# Fitting a Nanobody to a Bacterial C-Type Cytochrome

A surface that mixes charged and nonpolar groups poses a chemical problem: a partner must cover the hydrocarbon without stranding polar groups away from water. This site on a C-type cytochrome from Azoarcus taiwanensis set aspartates, glutamates and an arginine among methionine, leucine and proline side chains. All structures and binding outcomes described here were computed, and none came from experiment.

Target sequence: MIAVGLSLPAAQAAEWLPTVFTFGASSAVAADIAKGEELAPRCVACHGAGGNSTIPKYPRLCGQHEEYLLKSMLAFRDGQRDDPEMAPQVMIYEDEDLAGLAAYFAAQKCE

Starting nanobody: QVQLQESGGGLVQAGGSLRLSCAASGSISRINSMGWYRQAPGKEREFVATINRKGITAYADSVKGRFTISRDNAKNTVYLQMNSLKPEDTAVYYCAVRARTGSYRLRSKKYWGQGTQVTVSS

Numbering runs sequentially along each chain, without an antibody scheme. At the start, the nanobody's CDR2 loop lay over target Met91, while CDR3 formed salt bridges with target Glu94 and Asp95. Each variant was built on and compared with the best design so far, called the template.

## 1. S103D

It seemed from the prediction that S103D favored binding, and the variant became the template. Neither serine nor aspartate at this CDR3 position touched the target steadily. Binder Asn52 gained packing against target Asp78, but the contacts did not reveal why.

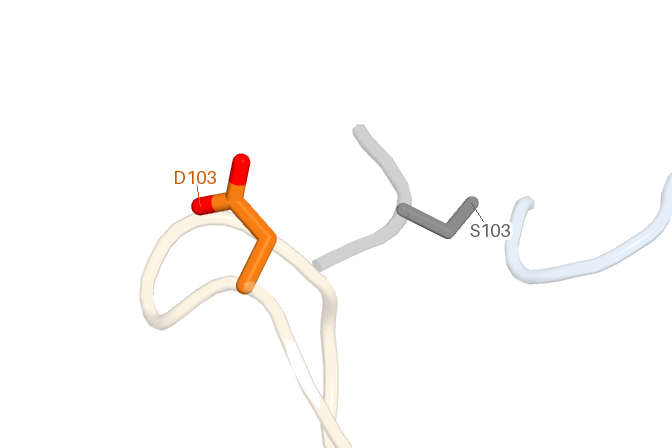
S103D, with the old side chain gray and the new one orange; target residues, blue in the close-ups, are too distant to appear here. These views use one predicted model apiece and draw its polar contacts as dashes; the description keeps to bonds found in a majority of the models.

## 2. A58P and R98Q

Per the model, A58P with R98Q probably impaired recognition severely, leaving no reliable pose. In CDR2, Ala58 had grazed target Pro88, Met91 and Ile92. In CDR3, Arg98 had formed salt bridges with target Glu94 and Asp95. Glutamine lacks the necessary charge and proline restricts the backbone, so either could have been responsible.

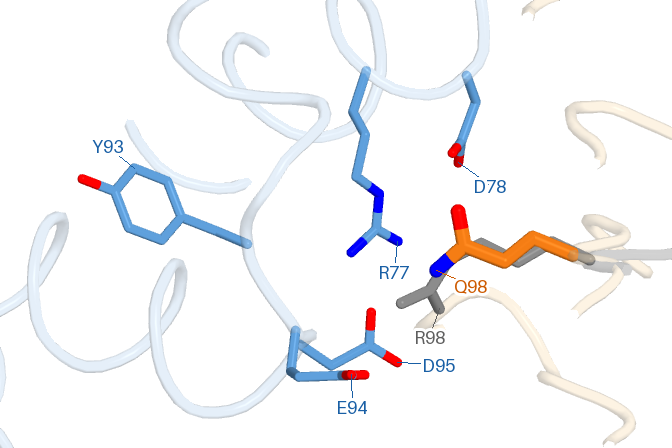
R98Q near target Arg77, Glu94 and Asp95.

## 3. R98K

Predicted binding after R98K was weaker. Lysine kept the salt bridge to target Asp95 but lost the one to Glu94, along with the packing against target Arg77, whose like charge remained close. Positive charge alone apparently fell short of arginine's broad, flat guanidinium group, which could span both carboxylates.

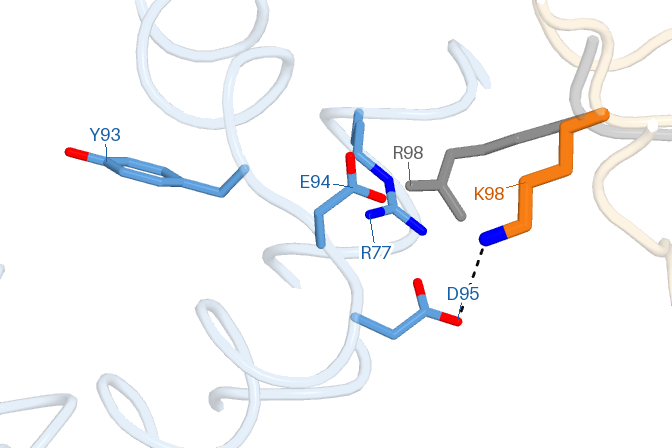
R98K beside target Arg77, Glu94 and Asp95.

## 4. T50K and N52L

When T50K and N52L were made in CDR2, modelled binding went down sharply. Both positions still touched target Met91, but Lys50 brought a positive charge near target Arg77, and Leu52 lost asparagine's contact with target Asp78. The pose shifted, and framework Tyr37 lost its hydrogen bond to target Glu94. The two mutations' effects could not be separated.

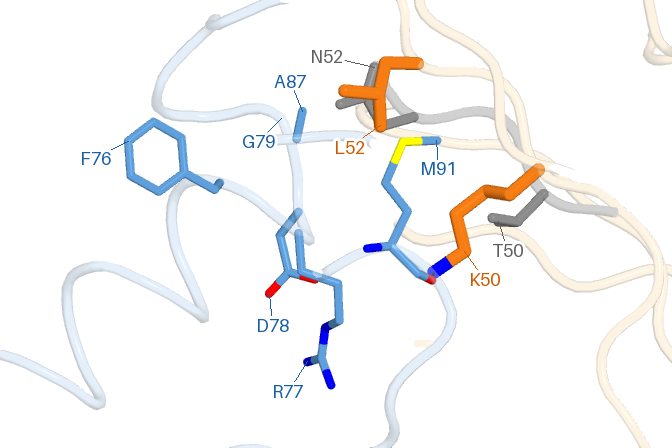
T50K and N52L near target Arg77, Asp78 and Met91.

## 5. N52F

Relative to the template, N52F made the nanobody a far poorer predicted binder, with no dependable pose. Asn52 had nestled against target Asp78, Gly79 and Met91, a partly polar niche that probably could not accommodate a phenyl ring.

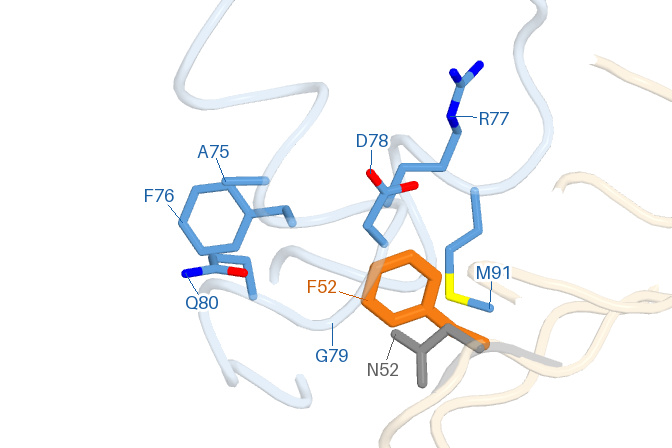
N52F laid onto the earlier pose, near target Asp78, Gly79 and Met91.

## 6. I56Y and L106G

It appeared that I56Y with L106G was favorable to modelled binding, and both were carried forward. In CDR2, Ile56 had packed against target Ala87, Pro88 and Met91. Tyrosine gave up Pro88 but extended to target Asp82, Asp83 and Pro84, hydrogen-bonding to Asp82. Binder Asn52 also gained a hydrogen bond to the backbone of target Arg77.

A ring tipped with a hydroxyl plausibly suited this half-polar patch. Position 106 in CDR3 made no steady contact before or after, though an indirect contribution remained possible.

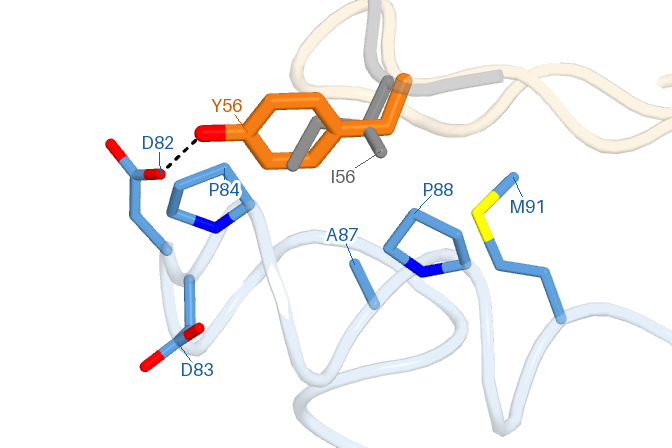
I56Y against target Asp82, Pro84, Ala87 and Met91.

## 7. N52D

According to the model, N52D probably damaged recognition badly. Aspartate still touched target Met91 but lost both the backbone hydrogen bond to Arg77 and the packing on Asp78. Since size hardly changed, chemistry was the likely cause: a carboxylate cannot donate to a backbone carbonyl and would be repelled by Asp78.

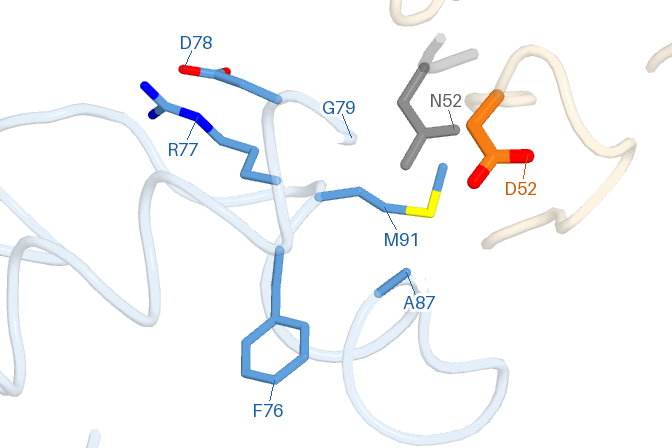
N52D near target Arg77, Asp78 and Met91.

## 8. T50N and Y56E

Binding after T50N and Y56E was computed to be weaker. Asn50 kept threonine's packing on target Met91 and added a hydrogen bond to its backbone. Glu56, however, retained only target Ala87 from tyrosine's footprint and placed a negative charge near target Asp82. Those changes may have outweighed the new bond.

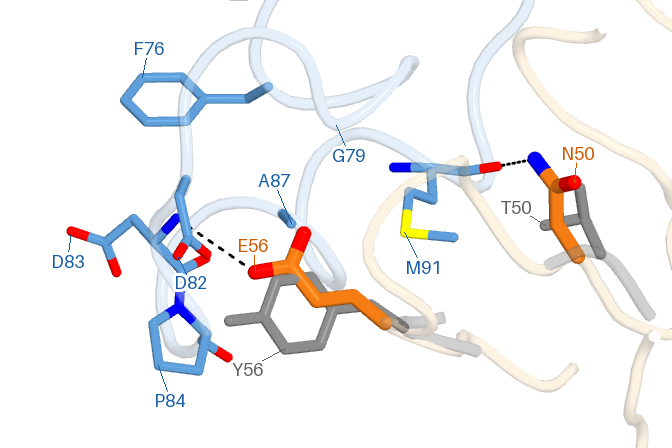
T50N and Y56E near target Asp82, Ala87 and Met91.

## 9. N52Q and Y56L

With N52Q and Y56L in place, predicted binding fell steeply. Gln52 hydrogen-bonded to the backbone of target Phe76 and Arg77 but no longer packed on Asp78. Leu56 touched only target Pro84 and Met91, losing the bond to Asp82. A hydrogen-bond donor at position 52 was thus not enough in this pairing.

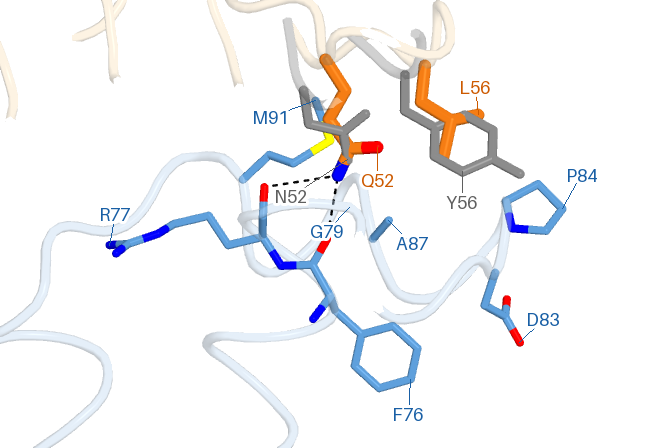
N52Q and Y56L near target Phe76, Arg77, Pro84 and Met91.

## 10. N32T

Compared with the template, N32T gave a roughly equivalent predicted binder and was not retained. Threonine packed against target Asp78 from CDR1, as asparagine had. Binder Arg100 gained a salt bridge to Asp78 and a hydrogen bond to target Gln80, without evident benefit.

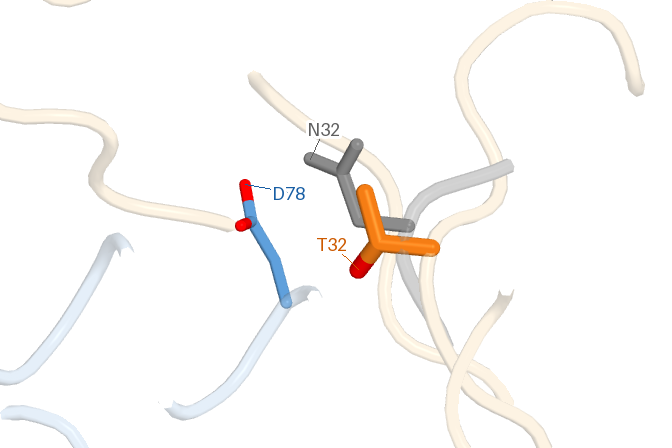
N32T beside target Asp78.

## 11. R30S and N52R

It seemed that R30S with N52R was highly unfavorable to predicted binding, and no trustworthy pose emerged. Arg30 in CDR1 had only brushed target Gln80, so suspicion fell mainly on Arg52, which may have been too long for asparagine's niche and repelled by target Arg77.

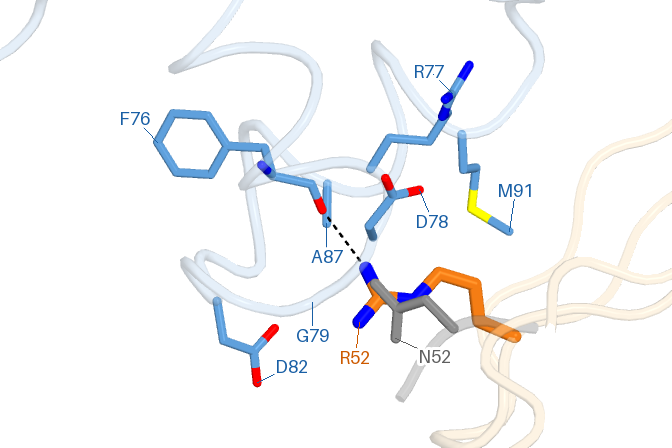
N52R near target Arg77, Asp78 and Met91.

## 12. K54L and R107L

Per the model, K54L with R107L probably enhanced recognition, and this variant became the template. In CDR2, Leu54 gave up lysine's salt bridge to target Asp82 but packed against both Asp82 and Gly79. In CDR3, Arg107 had scarcely reached target Leu70 and Leu74, whereas leucine settled against Val29, Leu74 and Asp95. Burying nonpolar surface may have been worth more than the salt bridge, although neither mutation was tried alone.

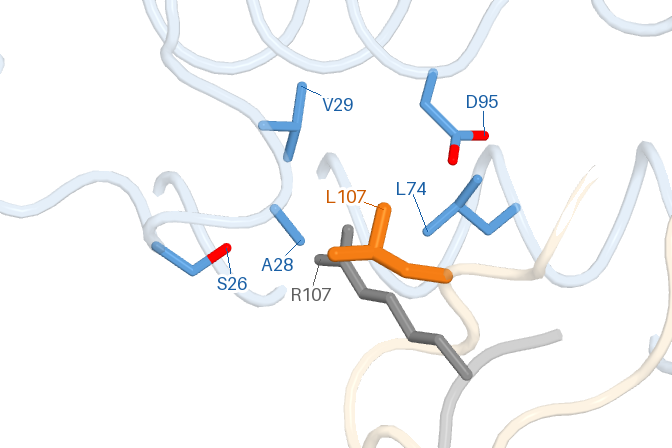
R107L near target Val29, Leu74 and Asp95.

## 13. Y56I and T101L

Modelled binding after Y56I and T101L was weaker. Isoleucine returned to target Ala87, Pro88 and Met91, abandoning Asp82, Asp83 and Pro84. Hydrogen bonds from binder Asn52 to target Arg77 and from binder Tyr104 to target Glu67 also disappeared. Position 101 in CDR3 made no steady contact in either form, so losing tyrosine was the likelier cause.

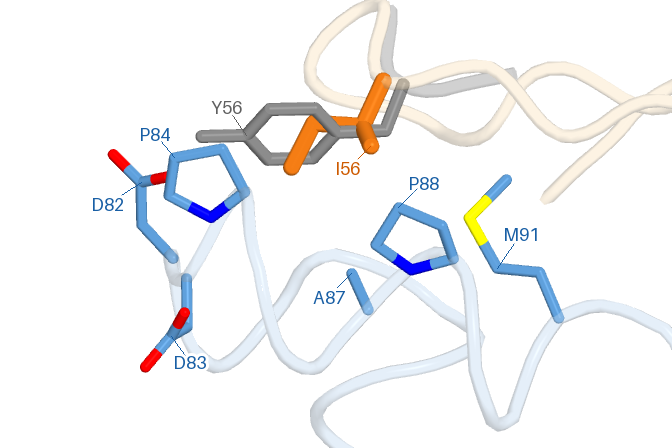
Y56I near target Asp82, Ala87, Pro88 and Met91.

## 14. S108T

When S108T was made in CDR3, predicted binding stayed about level, and the template was kept. Serine had lightly touched target Arg77 and Asp95, while threonine hydrogen-bonded to Asp95 through both backbone and side chain. These bonds may merely have replaced bonds to water.

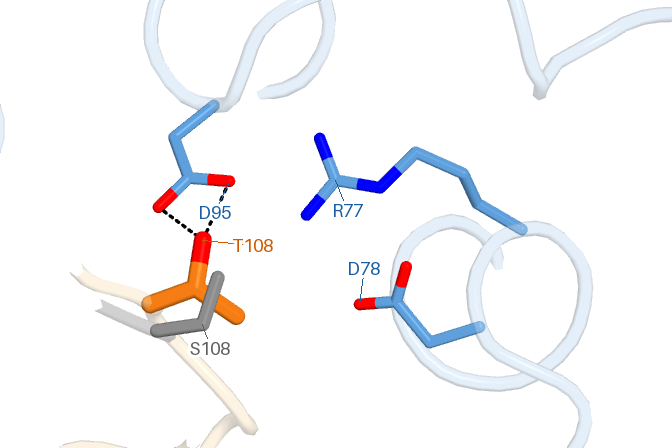
S108T beside target Arg77 and Asp95.

## 15. R30V and N52A

Relative to the template, R30V with N52A made a much poorer predicted binder. Val30 lost arginine's marginal contact with target Gln80. Ala52 only skimmed target Met91, forfeiting the Arg77 backbone bond and the Asp78 packing. Alanine was probably too small and nonpolar to replace the amide, although the effect of R30V was not isolated.

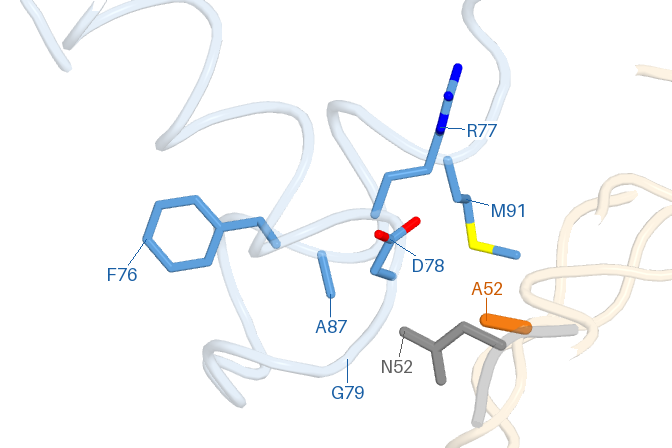
N52A near target Arg77, Asp78 and Met91.

## 16. N32T

In the newer template, N32T appeared largely inconsequential for predicted binding and was again left out. Threonine kept the packing on target Asp78 and added a hydrogen bond to it. Meanwhile, binder Arg98 exchanged its salt bridge to target Asp95 for a hydrogen bond to the backbone of target Tyr93, so gains and losses may have cancelled.

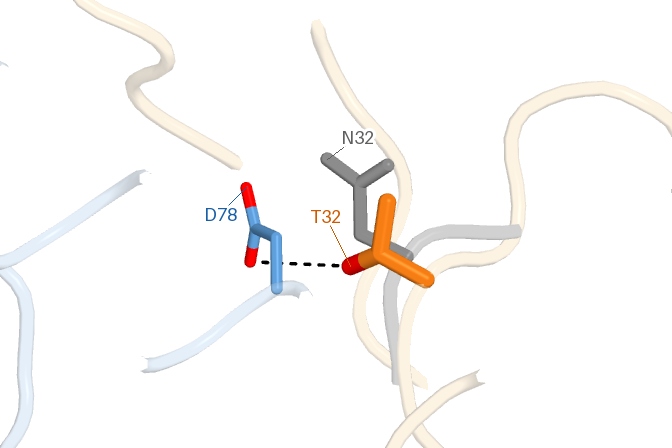
N32T against target Asp78.

## What the Target Asked of a Binder

The best design was variant 12, carrying K54L, I56Y, S103D, L106G and R107L. Its interface was modelled with confidence, and it was predicted to bind far better than the starting nanobody.

Final nanobody: QVQLQESGGGLVQAGGSLRLSCAASGSISRINSMGWYRQAPGKEREFVATINRLGYTAYADSVKGRFTISRDNAKNTVYLQMNSLKPEDTAVYYCAVRARTGDYRGLSKKYWGQGTQVTVSS

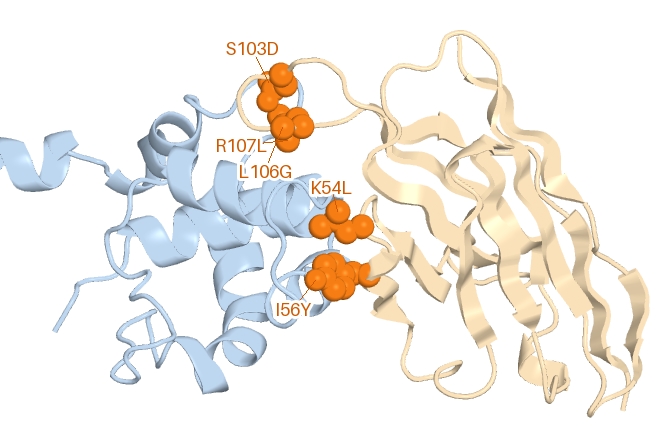
The final complex, with the target pale blue, the binder pale orange and the side chains changed from the start as orange spheres.

The predictions favored a compact, neutral amide at binder position 52, fitted against target Arg77, Asp78 and Met91; every variant that replaced this asparagine fared far worse. They favored tyrosine at 56, reaching from target Met91 to Asp82, and arginine at 98, spanning target Glu94 and Asp95. Leucines at 54 and 107 were favored as a pair, the latter covering target Val29 and Leu74. Binder Tyr37 and Lys110 also held target Glu94, Phe47 covered Ile92, and Tyr104 bonded to Glu67, though these were never varied.

Positions 32 and 108 tolerated threonine, and aspartate was preferred at 103 for reasons the contacts left unexplained. The predictions argued against bulk or negative charge at 52 and lysine at 98. Less directly, through paired mutations, they argued against lysine at 50 and against glutamate or an aliphatic side chain at 56.